# Mapping an antibody interface on a tRNA pseudouridine synthase

The binder, an antibody Fv, covers a largely acidic surface on its target, built mostly from loops with strand and helix residues alongside. The target is a tRNA pseudouridine synthase from Chloroflexota, possibly one domain of it; enzymes of this family convert uridine to pseudouridine in transfer RNA. Every structure and every effect on binding described here is computed, not measured.

Target sequence: MTGQDRYRATIEYDGTDFLGFQIQARGRTVQGEIEKTLQQVTQSSVRLDGAGRTDTGVHATGQVIAFNVKWKHSLTDLQRALNANLPDDIVISDLKL

Starting design, heavy then light chain: VH: EVQLLESGGDLIQPGGSLRLSCAASGVTISDRATSWVRQAPGKGLEWVSIITPDGSTYYADSVKGRFTISRDNSKNTLYLQMHSLRAEDTAVYYCARRGDDSRTSVWGKGTTVTVSS VL: DIVMTQSPSFLSASVGDRVTITCRASQGISRFLAWYQQKPGKAPKLLIQALGRLASGVPSRFSGSGSGTEFTLTISSLQPEDFATYYCQQAYSYRRTFGQGTKVEIK

A model of the two together, with the target as the first chain:
């Protein structure tokens, strides 16, 4: 809670292998992969805010997400770290505070 | 080690039936969309069918109504059931998907179907 | 179905040449197009995935560009191991149609 900042980013994804954006009880979702990567990179549990639809196979070219995390390095470092650890069917851009 | 291995190709007469299998190891077959792709001798690649992670199926018009894609998660295996085979179905049949990190593709070595009188 | 048309169907080139292969879609597919390489007797290999990123292990001399209906695969300096047949495939819909292929041969 304390020491967290709120970040916003744009995502692009190839929806082929996802059961949709929103986390479900089972299966691979865009939100699930991003939250897993955020935990891996920041060493903390992070919940993603996003308005994405849950349809299987739907692509995105400019969807906005937001999250709160404690990060002590640059925005560029966070974006680079996230993209390096995300599966290649998701790309994050335009990361801002 | 991730591998896909196709089997079940054979020489068969027109009108016959075959079932192709694609055994997966090192990955879970239901985690990603998985396709059948064929290549007739000396010809290009032709997409045949795909099954999605949620189990939806899609078929090329040339095979719709004759071929059925399915999977058996307990055997980690994809199938292509082929009926009413025609000479133009003669091809090498591959199964293919993306690797778990999406950074590679995984293809089998193919299995050959020959439809001839 | 989305028809994918490659140009040229056949290309003769020398080692060191810059090679450009074009793929046109019969309808808009945004940037969801992949490129594959296939050598004789072998399964196809992914070169460039639908978001334009190189597949693992693919040399940086390969690049893809385009969006909408027109797409280009470029090999900046052709190497002996690049003589192969190249296919585009639309990844916009689950009906994953391929182009007819472009065979690149040594001049």
């Amino acid at each position: 809670m304390t020491g967290q900042d709120r970040y916003r980013a744009t995502i692009e994804y190839d929806g082929t292998d996802f059961l949709g954006f929103q986390i479900q009880a089972r299966g691979r979702t865009v939100q699930g992969e991003i939250e897993k990567t955020l935990q891996q990179v920041t060493q903390s549990s992070v919940r993603l805010d996003g308005a994405g639809r849950t349809d299987t196979g739907v692509h995105a070219t400019g969807q906005v997400i937001a999250f709160n995390v404690k990060w002590k390095h640059s925005l560029t470092d966070l974006q680079r770290a996230l993209n390096a650890n995300l599966p290649d069917d998701i790309v994050i851009s335009d990361l801002k505070l | 080690e991730v591998q896909l291995l196709e089997s079940g190709g054979d020489l068969i007469q027109p009108g016959g039936s075959l079932r192709l299998s694609c055994a997966a190891s090192g990955v879970t077959i239901s985690d990603r969309a998985t396709s059948w792709v064929r290549q007739a001798p000396g010809k290009g690649l032709e997409w045949v069918s795909i099954i999605t992670p949620d189990g939806s199926t899609y078929y090329a018009d040339s095979v719709k109504g004759r071929f059925t894609i399915s999977r058996d998660n307990s055997k980690n295996t994809l199938y292509l059931q082929m009926h009413s085979l025609r000479a133009e179905d003669t091809a090498v049949y591959y199964c293919a998907r993306r690797g778990d990190d999406s950074r590679t593709s995984v293809w089998g070595k193919g299995t050959t179907v020959t439809v001839s009188s | 179905d989305i028809v994918m048309t490659q140009s040229p169907s056949f290309l003769s080139a020398s080692v060191g040449d810059r090679v450009t292969i074009t793929c046109r879609a019969s309808q808009g597919i945004s940037r969801f197009l992949a490129w594959y390489q296939q050598k004789p007797g072998k399964a196809p290999k992914l070169l460039i995935q639908a978001l334009g990123r190189l597949a693992s292990g693919v040399p940086s001399r390969f690049s893809g560009s385009g969006s909408g209906t027109e797409f280009t695969l470029t090999i900046s300096s052709l190497q002996p191991e690049d003589f192969a047949t190249y296919y585009c495939q639309q990844a916009y819909s689950y009906r994953r149609t391929f182009g007819q292929g472009t065979k690149v041969e040594i001049k």

Residues marked H: or L: belong to the binder's heavy or light chain, numbered sequentially along each; unmarked residues belong to the target. The acidic residues are Glu12, Asp14, Asp17, Asp88 and Asp89. Among them lie Tyr13, Ile90 and Val91, which offer greasy or aromatic surface, and the neutral Thr16, Thr56 and Gly57. Arg28 is a positive exception.

In the starting model, H:Arg32 pairs with Asp17 and Asp89, H:Arg103 and L:Arg53 with Asp88, and L:Arg31 with Glu12. L:Phe32 and L:Leu51 supply nonpolar packing, while the backbones of L:Ala91 and L:Tyr92 hydrogen-bond to His59. Each variant below is compared with the working design, the best-ranked design up to that point.

## 1. L:L51T

L:L51T, in CDR-L2, ranks far lower, and the working design is unchanged. L:Leu51 packs against Glu12, Tyr13 and Asp89. With threonine the model settles on no reliable arrangement, so the new contacts cannot be read. Threonine is smaller and more polar than leucine, and probably fills this partly greasy site less well.

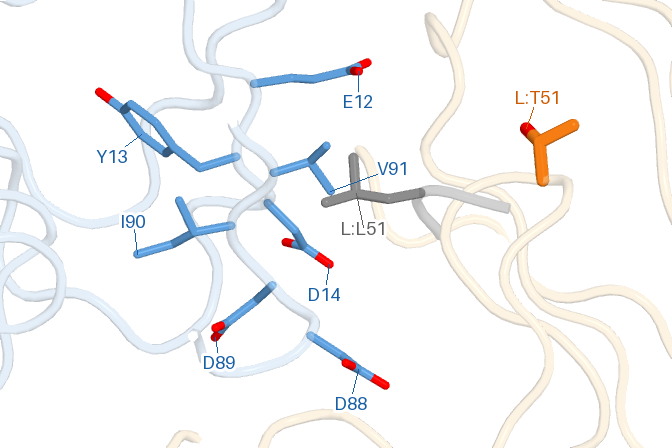
Close-up of L:L51T near Glu12, Tyr13, Asp89, Ile90 and Val91, with the old side chain gray, the new one orange and target residues blue; the variant is laid onto the earlier design's pose. In every panel, a dashed line is a polar contact in that particular model; a bond that most other predictions lack is treated as absent in the text.

## 2. H:R98L + H:D101V + L:F32G + L:Y94F

This four-mutation variant is predicted to be severely damaging and is set aside. H:Arg98 and H:Asp101 sit in CDR-H3, the first only grazing Asp17, the second bonded backbone to backbone with Asp88. L:Phe32, in CDR-L1, packs on Asp14, His59 and Thr61. L:Tyr94, in CDR-L3, packs on Thr16 and Gly57 and hydrogen-bonds to the backbone of Thr16. The variant's pose is unreliable. Losing a positive charge, an aromatic ring and a hydroxyl group could each contribute, but nothing here separates them.

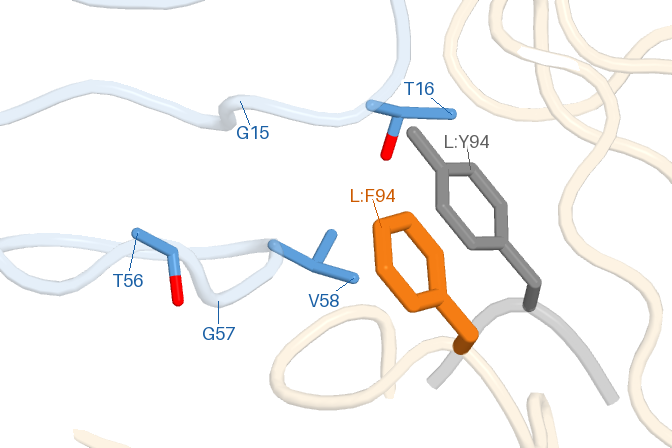
Close-up of L:Y94F near Thr16, Thr56 and Gly57.

## 3. H:R32K

H:R32K, in CDR-H1, ranks lower, so arginine stays. H:Arg32 packs on Asp17 and forms salt bridges with both Asp17 and Asp89. Lysine keeps the packing and the Asp17 bridge but loses the one to Asp89. Both side chains are positive and both lie near the like-charged Arg28; arginine's broader charged group is probably better at serving two acids at once.

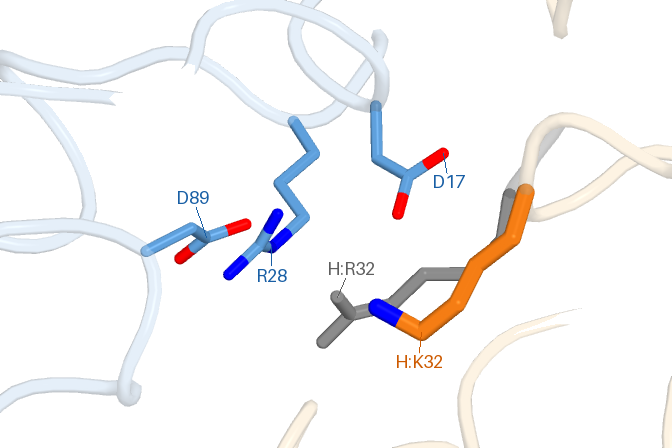
Close-up of H:R32K near Asp17, Arg28 and Asp89.

## 4. H:P53L

H:P53L, in CDR-H2, is predicted to be tolerated: it ranks about level and is not carried forward. H:Pro53 packs on Asp17 alone, whereas leucine also reaches Phe18 and Leu19. Meanwhile H:Arg32 loses its salt bridges with Asp17 and Asp89. The added nonpolar contact may simply offset the lost charge pairing.

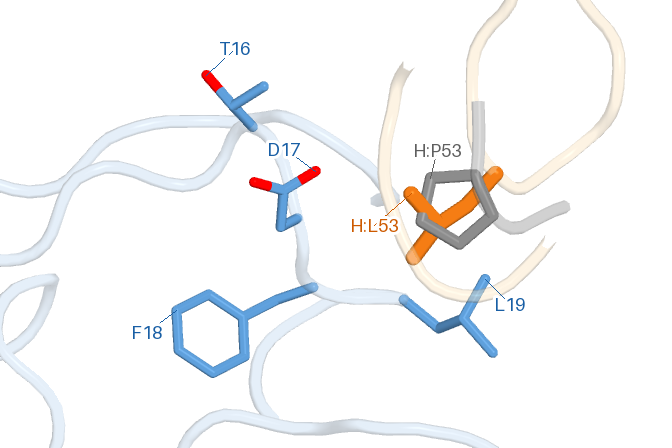
Close-up of H:P53L near Thr16, Asp17, Phe18 and Leu19.

## 5. H:A33V

H:A33V, in CDR-H1, is predicted to be damaging, and alanine remains. The backbone of H:Ala33 hydrogen-bonds to Asp17. Valine preserves that bond and even adds packing on Thr16 and Asp17, so the listed contacts do not explain the drop. The extra bulk may be unwelcome in a spot that alanine already fits.

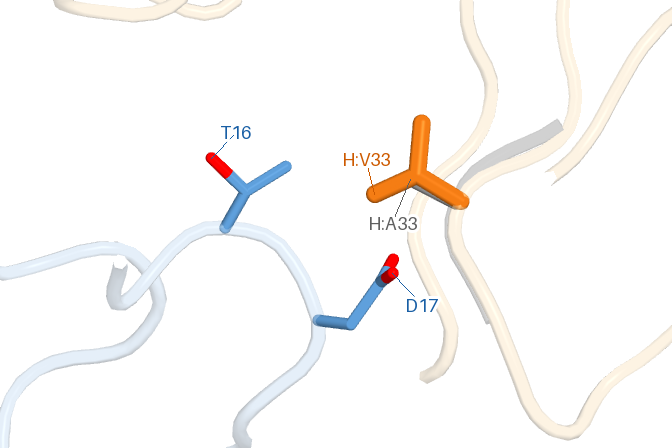
Close-up of H:A33V near Thr16 and Asp17.

## 6. L:R96T

L:R96T, in CDR-L3, ranks higher and becomes the working design. L:Arg96 packs on Thr16 and hydrogen-bonds to it; the shorter threonine makes no steady contact with the target. The prediction therefore improves while a visible interaction disappears, and the contacts offer no reason for it.

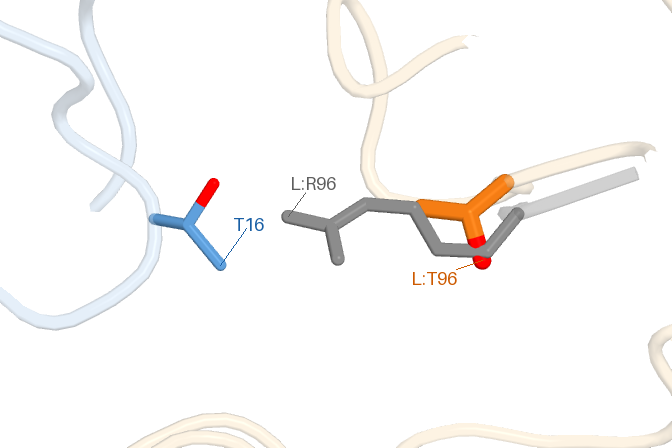
Close-up of L:R96T near Thr16.

## 7. L:R53Y + L:A91K + L:T96R

Together these three mutations are predicted to be advantageous, and all are carried forward, which returns position 96 to arginine. In CDR-L2, L:Arg53 has a salt bridge with Asp88, packing on Asp88 and Val91, and hydrogen bonds to the backbone of Asn83 and Ile90. L:Tyr53 gives up the charge pair and the Asn83 bond, keeps the bond to Ile90's backbone, and packs on Asp88, Ile90 and Val91. Its aromatic ring plausibly suits the two greasy residues.

L:Lys91 keeps the backbone hydrogen bond to His59 that alanine made, and L:Arg96 regains its bond to Thr16. Elsewhere, H:Arg98 now forms salt bridges with Asp14, Asp17 and Asp88, while H:Asp54 loses its bond to Thr56. The gain belongs to the set; no single mutation can claim it.

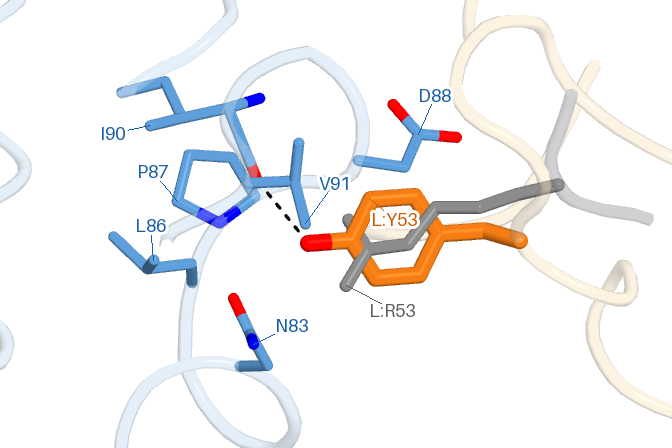
Close-up of L:R53Y near Asn83, Asp88, Ile90 and Val91.

## 8. H:R32K + L:F32L + L:Y92H

This combination ranks lower, and the working design stands. H:Arg32 now packs on Asp17 without a steady salt bridge, and lysine still packs there. L:Leu32 keeps Asp14 and His59 but loses the contacts that phenylalanine makes with Tyr13 and Thr61. L:His92, in CDR-L3, retains tyrosine's backbone bond to His59, though the neighboring L:Lys91 loses its own. A smaller, non-aromatic side chain at L:32 may account for part of the decline, but the three mutations are not separated.

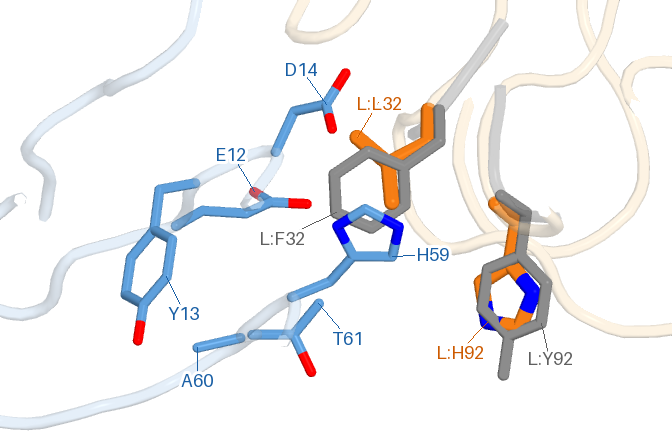
Close-up of L:F32L and L:Y92H near Tyr13, Asp14, His59 and Thr61.

## 9. L:F32W

On its own, L:F32W ranks far lower, and phenylalanine is retained. Tryptophan keeps the packing on Tyr13, Asp14 and His59, gives up Thr61, and adds Glu12 and Asp89, with a hydrogen bond to Glu12. Yet L:Arg31 loses its salt bridge with Glu12, and L:Gln49 its hydrogen bond to Asp88. More contact at one position is evidently not enough; the larger ring system probably disturbs its neighbors.

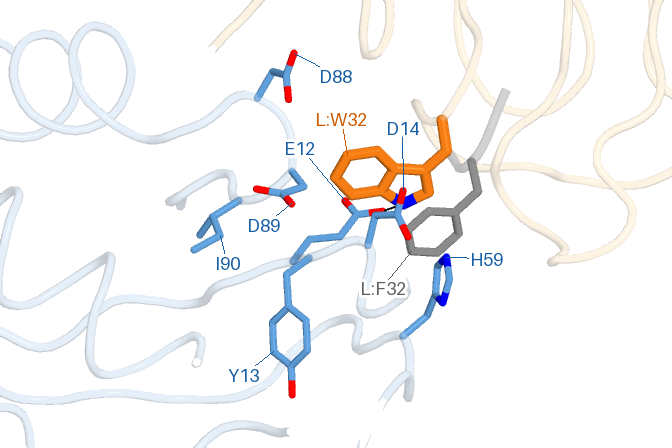
Close-up of L:F32W near Glu12, Tyr13, Asp14, His59 and Asp89.

## 10. H:R32Q + L:F32Q + L:Q49H + L:Y92T

This set is predicted to be severely damaging and is dropped. The working design has H:Arg32 packed on Asp17, L:Phe32 against Tyr13, Asp14, His59 and Thr61, the framework residue L:Gln49 hydrogen-bonded to Asp88, and the backbone of L:Tyr92 bonded to His59. No trustworthy pose emerges for the variant. Replacing an aromatic ring with polar glutamine and removing arginine's charge are both plausible causes, and their shares are unknown.

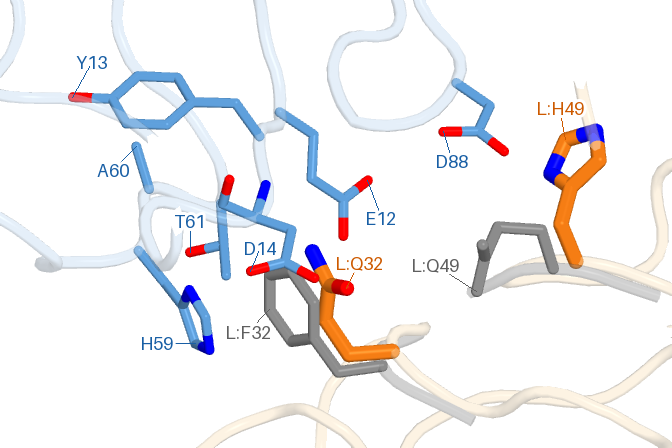
Close-up of L:F32Q and L:Q49H near Tyr13, Asp14, His59, Thr61 and Asp88, with the variant laid onto the earlier design's pose.

## 11. H:S102W

H:S102W, in CDR-H3, ranks far lower, and serine stays. H:Ser102 packs on Pro87 and hydrogen-bonds to the backbone of Leu86 and Asp88. Tryptophan makes only slight contact, with Ala84 and Leu86, and H:Arg98 loses its salt bridge with Asp14 while gaining one with Asp89. The site probably favors a small polar side chain over a bulky aromatic one.

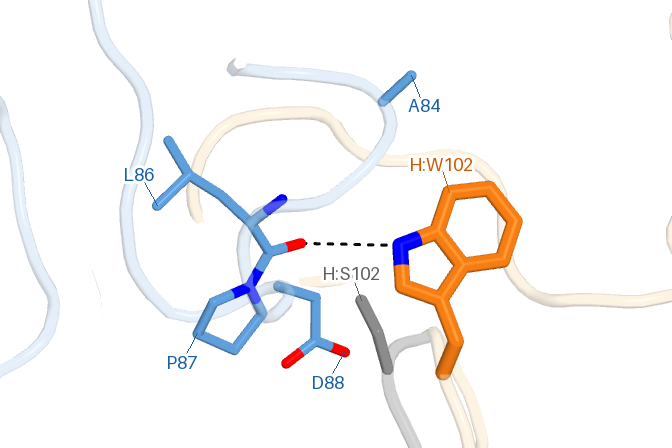
Close-up of H:S102W near Ala84, Leu86, Pro87 and Asp88.

## 12. H:R32K + L:S30E + L:L51I + L:R96E

All four together rank far lower, leaving the working design as it was. L:Ser30, in CDR-L1, hydrogen-bonds to Glu12; L:Leu51 now packs on Glu12, Tyr13, Asp89, Ile90 and Val91; H:Arg32 packs on Asp17, and L:Arg96 bonds to Thr16. The variant's pose is too uncertain to interpret. Two new negative charges facing an acidic surface are a likely liability, but the effect of isoleucine or lysine cannot be told apart from theirs.

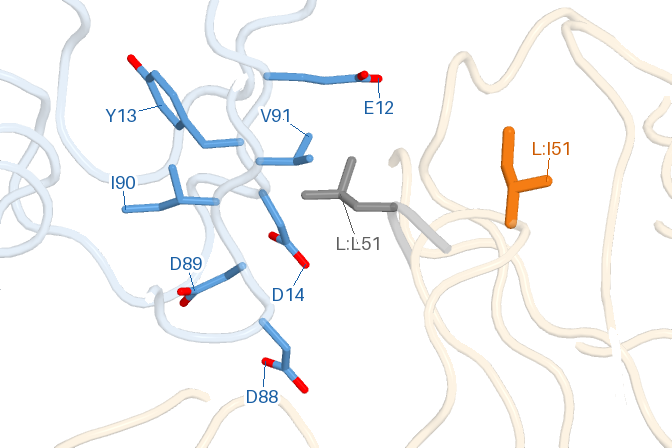
Close-up of L:L51I near Glu12, Tyr13, Asp89, Ile90 and Val91, with the variant laid onto the earlier design's pose.

## 13. H:S105Y

H:S105Y, in CDR-H3, is predicted to be neutral and is not carried forward. Neither serine nor tyrosine holds a steady contact with the target. H:Ser102 loses its packing on Pro87 and its side-chain bonds to the backbone of Leu86 and Asp88, while L:Arg96 gains a salt bridge with Asp14. These shifts may roughly cancel.

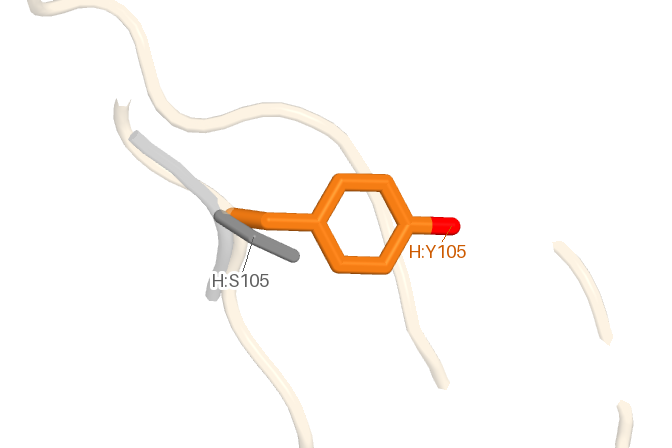
Close-up of H:S105Y, with no target residue close enough to be drawn.

## 14. H:D31S

H:D31S, in CDR-H1, makes little predicted difference, and aspartate is kept. Both side chains only graze Asp17. H:Pro53 gains packing on Asp17 as H:Arg98 loses its salt bridge there. With so little direct contact, a near-level result is unsurprising.

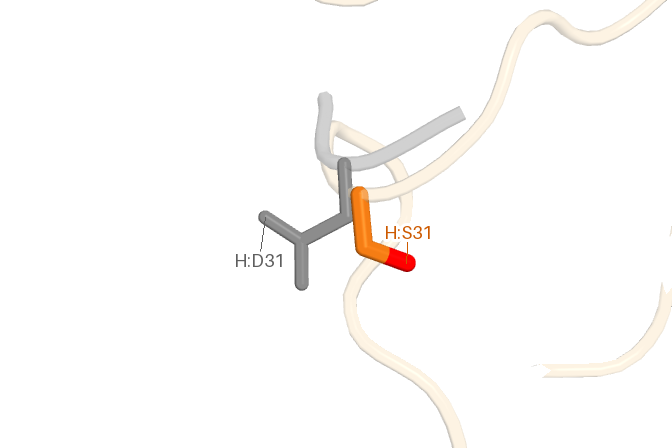
Close-up of H:D31S, with no target residue close enough to be drawn.

## 15. H:D31S + H:Y58H + H:T104S + H:S105Y

This combination ranks higher and becomes the working design. H:His58, in CDR-H2, touches the target no more steadily than tyrosine did, H:Ser104 grazes Asp88 as threonine did, and positions 31 and 105 have no steady contact. Around them, H:Pro53 gains packing on Asp17, and H:Ser102 trades its contacts with Leu86 and Pro87 for a hydrogen bond to Arg28. H:D31S and H:S105Y were each about neutral alone, so the gain may come from the other two mutations or from the combination. The contacts do not decide.

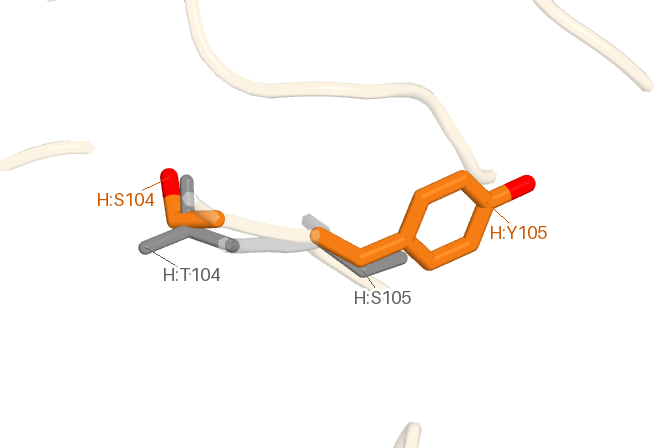
Close-up of H:T104S and H:S105Y, with no target residue close enough to be drawn.

## The final design

The variant from trial 15 is the best overall and ranks far above the starting design.

Final design, heavy then light chain: VH: EVQLLESGGDLIQPGGSLRLSCAASGVTISSRATSWVRQAPGKGLEWVSIITPDGSTHYADSVKGRFTISRDNSKNTLYLQMHSLRAEDTAVYYCARRGDDSRSYVWGKGTTVTVSS VL: DIVMTQSPSFLSASVGDRVTITCRASQGISRFLAWYQQKPGKAPKLLIQALGYLASGVPSRFSGSGSGTEFTLTISSLQPEDFATYYCQQKYSYRRTFGQGTKVEIK

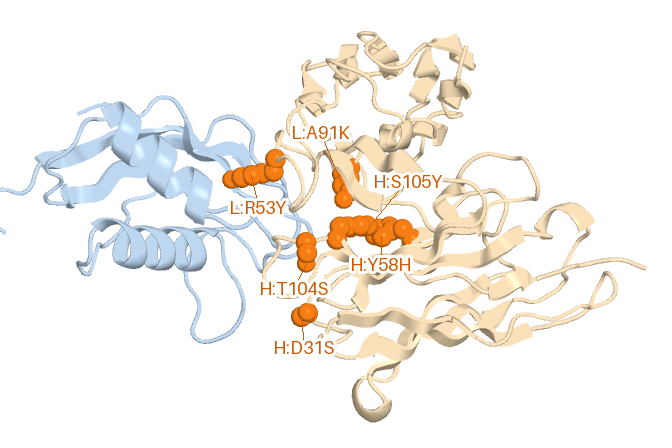
The whole final complex, with the target pale blue, the binder pale orange, and side chains that differ from the start shown as orange spheres.

## What this target wants from a binder

The predictions favor positive charge facing the acids, with nonpolar side chains set among them. At H:32, arginine is preferred to lysine, which ranks lower alone. H:Arg98 reaches Asp14, Asp17 and Asp88 in the final model, and L:Arg31 pairs with Glu12; keeping both looks sensible, though neither was tested alone.

L:32 calls for phenylalanine. Tryptophan alone is far worse, and glycine, leucine and glutamine appear only in losing combinations. L:51 favors leucine: threonine alone fails badly, while isoleucine was tried only within a failing set. Tyrosine at L:53 fits beside Ile90 and Val91, but its benefit was never isolated from its partners.

Small residues are favored at H:33 and H:102, where valine and tryptophan respectively rank lower. L:91 and L:92 reach His59 through their backbones, so their side chains may have more freedom, though this remains unproven. H:53 tolerates leucine, and L:96 stays unresolved, since both threonine and arginine appear in improved designs.

The predictions advise against extra bulk at tight sites, polar replacements for the nonpolar anchors and, more tentatively, new negative charge. They also caution against counting contacts: some variants gained them and ranked lower, while others improved with no clear gain at the mutated positions.